Scientist: The target is Methylated-DNA-[protein]-cysteine S-methyltransferase DNA binding domain-containing protein: MEQGTFTDQVYQVVARIPYGRVATYGQIAFFIGAPRSARQVGNALSHTPSFLSLPCHRVVNRLGRTAPGWTEQRRLLEGEGVSFRENGTVDLARSLWRPEE

The starting antibody Fv, numbered sequentially along each chain, is: VH: QVQLVQSGAEVKKPGASVKVSCRASGYDFVLASFSWVRQAPGQGLEWMGWIKVRSSRTDYSQKLQGRVTMTTDTSTNTVYMELRTLQSDDTAVYYCARIYGSLDPSDPDYWSYVWGQGTTVTVSS VL: DVVMTQSPLSLPVTLGQPASISCRSSQSLYSSLLGNILNWFQQGPGQSPRRLIYKASNRDSGVPDRFSGSGSGTDFTLKISRVEAEDVGVYYCMQLLHSPLTFGGGTKVEIK

The predicted pose of the binder on its target:
Amino acid sequence: MEQGTFTDQVYQVVARIPYGRVATYGQIAFFIGAPRSARQVGNALSHTPSFLSLPCHRVVNRLGRTAPGWTEQRRLLEGEGVSFRENGTVDLARSLWRPEE
Amino acid sequence: QVQLVQSGAEVKKPGASVKVSCRASGYDFVLASFSWVRQAPGQGLEWMGWIKVRSSRTDYSQKLQGRVTMTTDTSTNTVYMELRTLQSDDTAVYYCARIYGSLDPSDPDYWSYVWGQGTTVTVSS
Amino acid sequence: DVVMTQSPLSLPVTLGQPASISCRSSQSLYSSLLGNILNWFQQGPGQSPRRLIYKASNRDSGVPDRFSGSGSGTDFTLKISRVEAEDVGVYYCMQLLHSPLTFGGGTKVEIK
């Protein structure tokens, strides 16, 4: 898969994550047919073009952790009704995006 | 409707700093990026840099690197541009502009680029 | 940096006649996902710039249909089918695909 095509596919999937739901980097990688590329998903999202607005805040790791150093991410998710556990991770059982729905 | 309201005109001496504010209303502040553009008297538009609010990621023009800082305050939906070590050739009107692009054409804010009213900064002895 | 070259720099036009402004970029502005990421702005005397066209060919809300944008890749054109007195001002193209964001030098449209 070419790098530009990969990045475009990541952006298309992330744009579809509903308000109040989250997806994991691995889930996004799986959806685009590159299940071992979760790190590259994170890289694509951290380099989003200035003009393009994506709900990148709705992407967390497989344990529900927000991006390191992005202190606003949790507040954004809580404003959308996403619940956090006591250990600071998203309650994935309640909030994980299930696109077959 | 998106509106950007900038702070008022400033007169500064060489060597000083200026901090211009840009308050945004009528849209989701966190999802946008903001660009700062200046225009010297009788000249064209010069891009200074941008900031993506969600990540605080910035990119500055090479000419201004080291002298410019852009920040945001999400509690007041305000973007700031600070330009340090001012010289007379920094005299210009300074504009903020909101950049928002969406992949969803049904988004009412699909592709917008909205300008503030401008802030005149005069640098003179 | 992507260099944006506009021509002409000055464009005197008789009321009611067409005007055409060219913008050329040093790199392609085409994105397979997003299309051509080029804006056209109009700045009237003493005013802030206003967007006319986005993504090379889409008119912004409230922009009269006498304005049209065309082009792809590196070559873009803004046309005014019938110039009116309110169209006086400076027109800028701007690319948003590549960082840093860059503007053309401007085209001053005046009524003869």
């Amino acid at each position: 898969m070419e790098q530009g095509t990969f990045t475009d596919q990541v952006y298309q999937v992330v744009a579809r994550i509903p308000y109040g739901r989250v997806a994991t980097y691995g889930q996004i990688a799986f959806f685009i047919g590159a299940p071992r590329s979760a790190r590259q998903v994170g890289n694509a999202l951290s380099h989003t073009p200035s003009f393009l607005s994506l709900p990148c805040h709705r992407v967390v790791n497989r344990l529900g952790r927000t991006a390191p150093g992005w202190t606003e991410q949790r507040r954004l998710l809580e404003g959308e009704g996403v619940s956090f556990r006591e250990n600071g991770t998203v309650d994935l059982a309640r909030s994980l995006w299930r696109p077959e729905e | 409707q998106v509106q950007l309201v900038q702070s008022g005109a400033e007169v500064k001496k060489p060597g000083a700093s200026v901090k211009v504010s840009c308050r945004a209303s009528g849209y989701d502040f966190v999802l946008a990026s903001f660009s700062w553009v200046r225009q010297a008297p009788g000249q064209g538009l010069e891009w200074m840099g941008w900031i993506k609010v969600r990540s605080s990621r910035t990119d500055y023009s090479q000419k201004l690197q080291g002298r410019v800082t852009m920040t945001t305050d999400t509690s007041t939906n305000t973007v700031y541009m600070e330009l340090r070590t001012l010289q007379s050739d920094d005299t210009a009107v300074y504009y903020c502009a909101r950049i928002y692009g969406s992949l969803d054409p049904s988004d009412p804010d699909y592709w917008s680029y909205v300008w503030g009213q401008g802030t005149t900064v005069t640098v003179s002895s | 940096d992507v260099v944006m070259t506009q021509s002409p720099l000055s464009l005197p036009v008789t009321l009611g006649q067409p005007a055409s402004i060219s913008c050329r970029s040093s790199q392609s502005l085409y994105s397979s996902l997003l299309g051509n990421i080029l804006n056209w702005f109009q700045q009237g005397p003493g005013q802030s710039p206003r967007r006319l066209i986005y993504k090379a060919s889409n008119r912004d809300s409230g922009v009269p249909d006498r304005f049209s944008g065309s082009g792809s890749g590196t070559d873009f054109t803004l046309k005014i089918s019938r110039v009116e007195a309110e169209d006086v001002g400076v027109y800028y193209c701007m690319q948003l695909l590549h960082s840093p964001l860059t503007f053309g030098g401007g085209t001053k449209v005046e009524i003869k």

The structures are models, so every effect on binding is a prediction.

What happens with light-chain L33R and L96I?

Colleague: The pair is predicted to be severely damaging. Light-chain L33, in CDR-L1, rests against the target's helical D8, Y11 and Q12, while L96, in CDR-L3, meets target F51. The variant cannot be placed reliably, and neither substitution can be blamed separately.

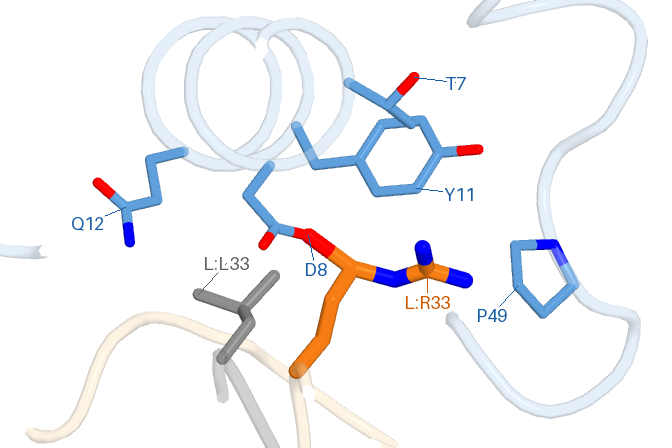
Light-chain L33R near target D8, Y11 and Q12, with the old side chain gray, the new orange and target residues blue. Each close-up shows one of several predicted models, with close polar atoms joined by dashes; the description keeps to bonds found in a majority of the models.

Scientist: And light-chain L33Y alone?

Colleague: It is inferior by the score, again with an uncertain binding position. Tyrosine's rigid ring may fit that helix less comfortably than leucine. The starting design remains the running best.

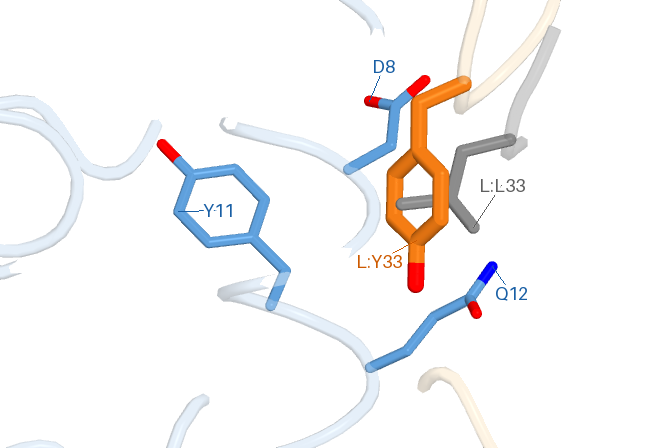
Light-chain L33Y beside target D8, Y11 and Q12.

Scientist: What about heavy-chain L31N with W111Y?

Colleague: This design is superior by the score and becomes the running best. Position 31, in CDR-H1, keeps its backbone hydrogen bond to target S53, which needs no greasy side chain. The smaller ring at 111, in CDR-H3, still meets target F51. Nearby, heavy-chain S55 gains contact with target W70, while R54 loses a hydrogen bond to it. Neither substitution clearly explains the gain.

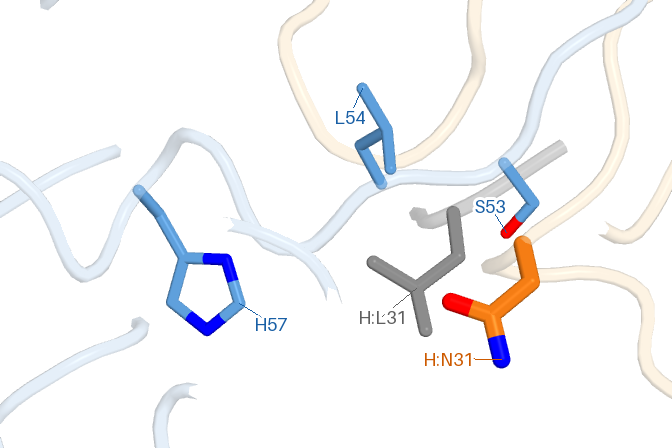
Heavy-chain L31N near target S53, L54 and H57.

Scientist: How do heavy-chain S102Y and light-chain L96Y fare?

Colleague: They are far inferior by the score. The original serine only grazes target L52, and the leucine grazes target P49 and F51. Added rings might crowd that loop, but no dependable arrangement emerges to show it.

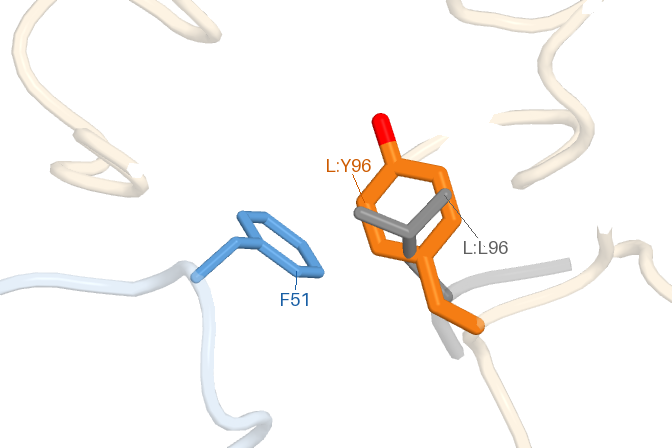
Light-chain L96Y near target F51, overlaid on the earlier design's pose.

Scientist: What does heavy-chain G101Y do?

Colleague: It is predicted to be highly damaging, leaving the complex poorly defined. This CDR-H3 glycine hydrogen-bonds, backbone to backbone, with target F51 and S53. Such a close approach probably leaves no room for tyrosine.

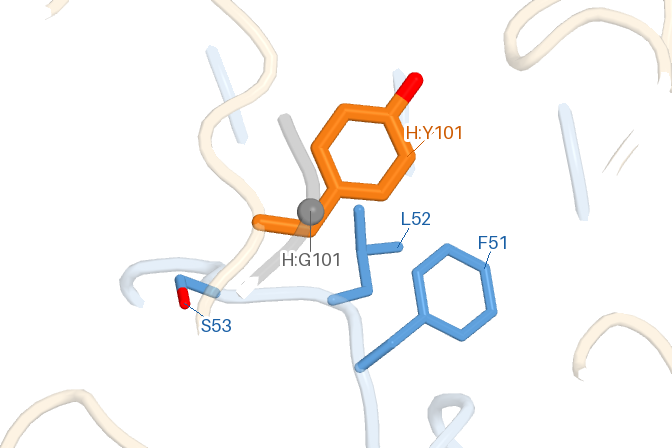
Heavy-chain G101Y beside target F51, L52 and S53.

Scientist: And light-chain L101D?

Colleague: That is predicted to be advantageous, so it joins the running best. The CDR-L3 leucine hardly reaches target S50, whereas aspartate hydrogen-bonds to it, plausibly giving the serine's hydroxyl a polar partner. The backbone of light-chain S32 also gains a hydrogen bond to target D8.

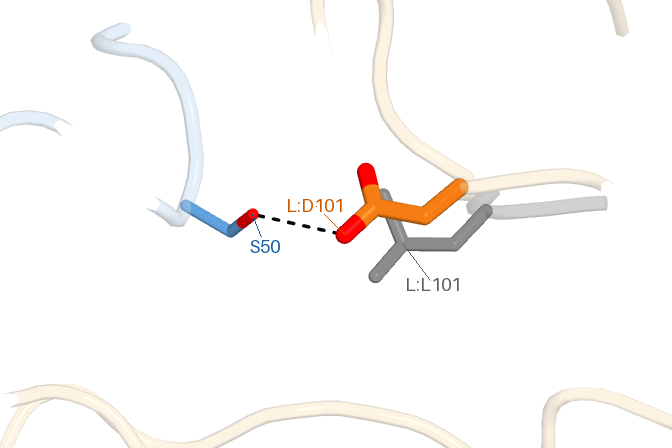
Light-chain L101D beside target S50.

Scientist: What comes of heavy-chain R57K with light-chain L33F?

Colleague: By the score, the design is inferior. In CDR-H2, the shorter lysine loses arginine's hydrogen bond to the backbone of target S46. Phenylalanine keeps contact with target D8 and Q12, but loses Y11 and a backbone hydrogen bond to D8. Either change could be responsible.

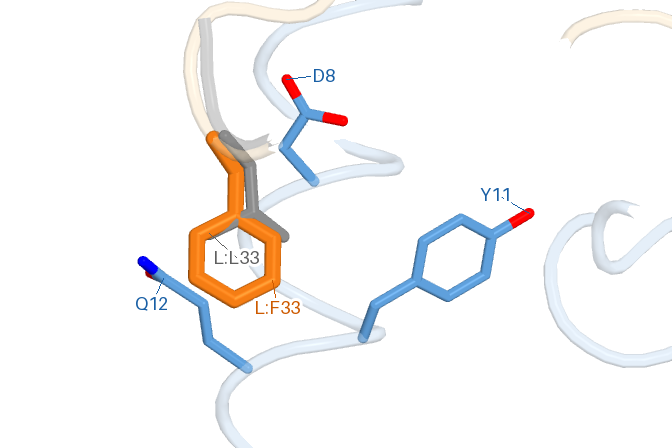
Light-chain L33F beside target D8, Y11 and Q12.

Scientist: Does heavy-chain Y111F matter?

Colleague: It is predicted to be tolerated, with little change. Both rings lie against target F51, so the hydroxyl seems dispensable. The running best keeps tyrosine.

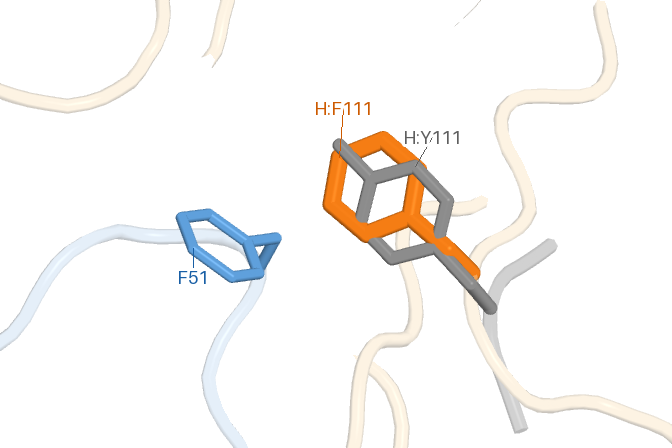
Heavy-chain Y111F beside target F51.

Scientist: How about heavy-chain S33Q with light-chain D101H?

Colleague: Heavy-chain S33Q and light-chain D101H together are far inferior by the score. Glutamine, in CDR-H1, trades serine's hydrogen bond to the target S50 backbone for one to F51, and histidine loses aspartate's bond to S50. Heavy-chain K52 also loses its bonds to the backbone of target P49 and L52. The larger side chains may unsettle this polar network.

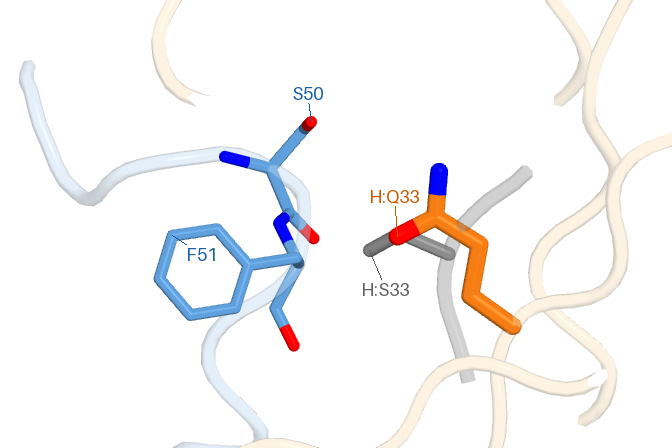
Heavy-chain S33Q beside target S50 and F51.

Scientist: And heavy-chain Y111L with light-chain L34N?

Colleague: The combination is predicted to be damaging. Both positions still touch target F51, but the polar asparagine in CDR-L1 gives up contact with target L52, and heavy-chain G101 loses its bond to target S53. Poorer hydrophobic cover of the loop is a possible cause, though neither substitution is isolated.

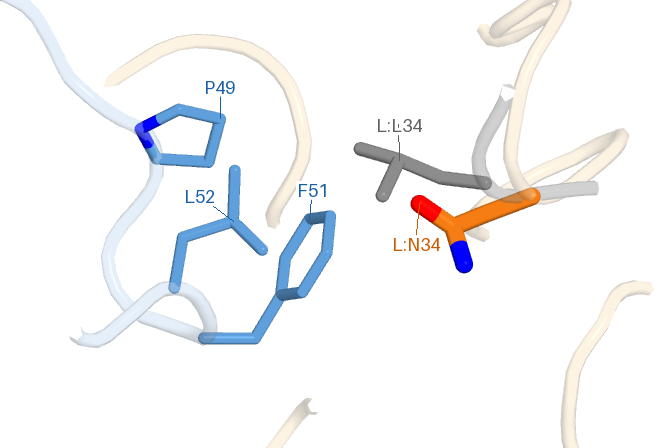
Light-chain L34N near target P49, F51 and L52.

Scientist: What is the effect of heavy-chain S55Y?

Colleague: It is inferior by the score. This CDR-H2 serine touches target W70; tyrosine also reaches L54 and H57 and hydrogen-bonds to W70 and the L54 backbone. However, heavy-chain K52 loses its bond to target S50, and Y100 its contact with target S53. The bulk may buy new contacts at the expense of more useful ones.

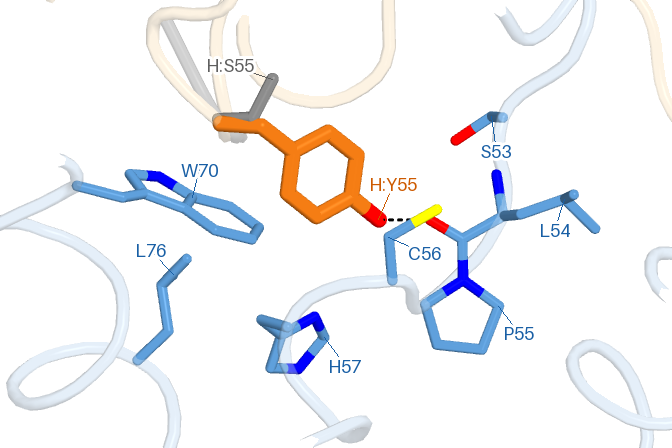
Heavy-chain S55Y near target L54, H57 and W70.

Scientist: And heavy-chain Y111M?

Colleague: The score is essentially unchanged, and tyrosine stays. Methionine also lies against target F51, suggesting that a sizeable hydrophobic side chain suffices without a ring.

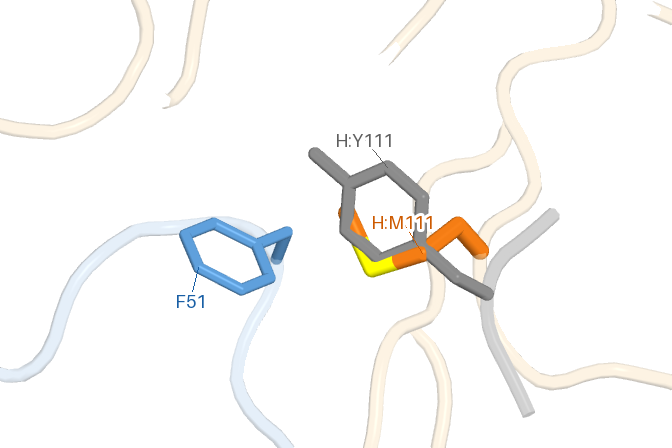
Heavy-chain Y111M beside target F51.

Scientist: What about heavy-chain I99M with light-chain L96I?

Colleague: Together they are predicted to be advantageous, giving a new running best. Flexible methionine in CDR-H3 reaches target S50 as well as F51, and isoleucine sits against F51 where leucine only brushed it. Light-chain L34 loses its contacts with that loop, but the new fit may be snugger. Since L96I appears here too, L33R becomes the likelier culprit in the first design.

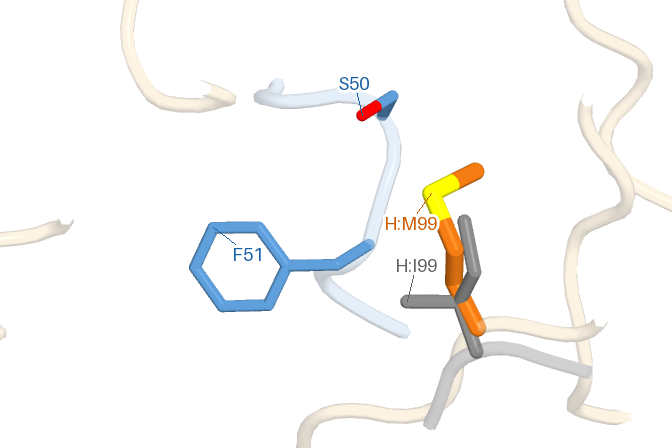
Heavy-chain I99M beside target S50 and F51.

Scientist: How do heavy-chain S55R and light-chain L33Q do?

Colleague: They are inferior by the score. Arginine still touches target W70 but loses the backbone hydrogen bond serine now makes to it. Glutamine keeps target D8 and Q12 but loses Y11, which may prefer a nonpolar neighbor. Either could account for the decline.

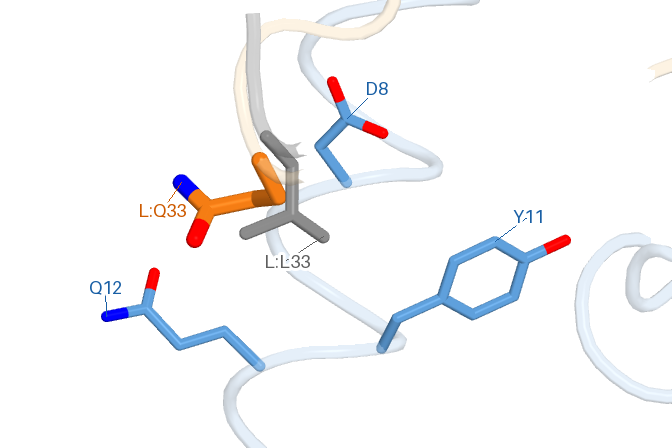
Light-chain L33Q beside target D8, Y11 and Q12.

Scientist: And heavy-chain N31D with S56Y?

Colleague: The pair is predicted to be tolerated, roughly level with the running best, and is not kept. Aspartate preserves the backbone bond to target S53. Tyrosine, in CDR-H2, leans on target E72, which serine scarcely reaches, while heavy-chain R57 moves from target S46 to W70. Gains and losses may cancel.

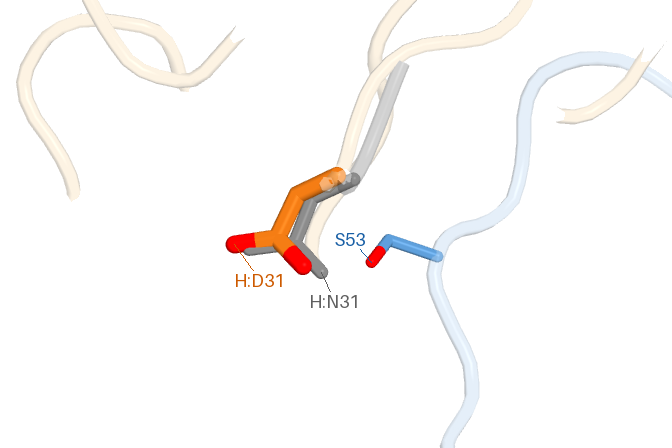
Heavy-chain N31D beside target S53.

Scientist: What happens with heavy-chain S55G?

Colleague: It is superior by the score and is kept. Glycine gives up serine's packing against target W70 but retains the backbone hydrogen bond, and heavy-chain R57 leaves target S46 to rest on W70. With tyrosine and the arginine pair both faring worse, the position seems to favor minimal bulk, perhaps letting the loop settle.

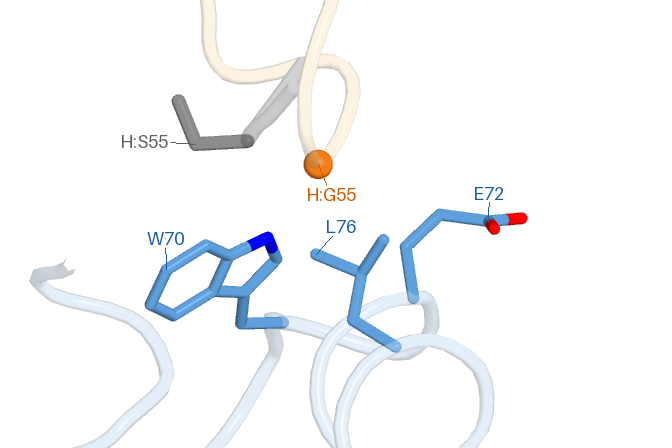
Heavy-chain S55G near target W70, E72 and L76.

Scientist: Which design is best overall?

Colleague: The one carrying heavy-chain L31N, S55G, I99M and W111Y with light-chain L96I and L101D. It is far superior to the start by the score, with a confidently modeled interface: VH: QVQLVQSGAEVKKPGASVKVSCRASGYDFVNASFSWVRQAPGQGLEWMGWIKVRGSRTDYSQKLQGRVTMTTDTSTNTVYMELRTLQSDDTAVYYCARMYGSLDPSDPDYYSYVWGQGTTVTVSS VL: DVVMTQSPLSLPVTLGQPASISCRSSQSLYSSLLGNILNWFQQGPGQSPRRLIYKASNRDSGVPDRFSGSGSGTDFTLKISRVEAEDVGVYYCMQILHSPDTFGGGTKVEIK

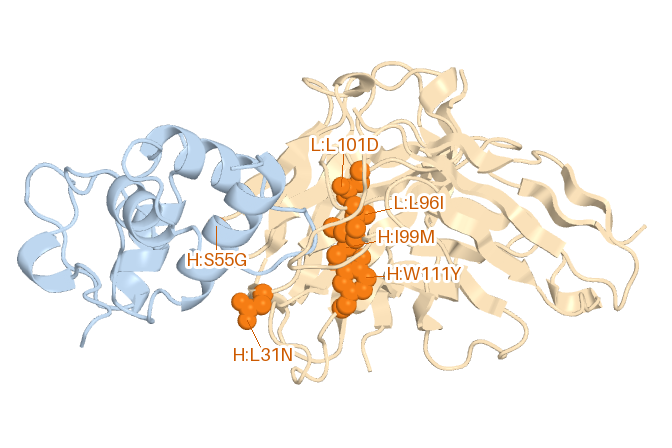
The final complex, target pale blue and binder pale orange, with side chains that differ from the start as orange spheres.

Scientist: So what does this target want from a binder?

Colleague: The predictions favor a close fit around the target loop from P49 to S53. Target F51 takes hydrophobic partners: heavy-chain M99, light-chain I37 and I96, and tyrosine, phenylalanine or methionine at heavy-chain 111. The loop's polar groups take hydrogen bonds from heavy-chain S33 and K52, the backbones of heavy-chain N31 and G101, and light-chain D101.

On the flanks, the predictions favor leucine at light-chain 33 against the target helix bearing D8 and Q12, and heavy-chain G55 and R57 beside target W70. They disfavor tyrosine at heavy-chain 55 or 101 and at light-chain 33 and, less certainly because the changes are paired, larger side chains at heavy-chain 33 and 102 or light-chain 96 and 101. Extra contacts alone do not ensure better predicted binding.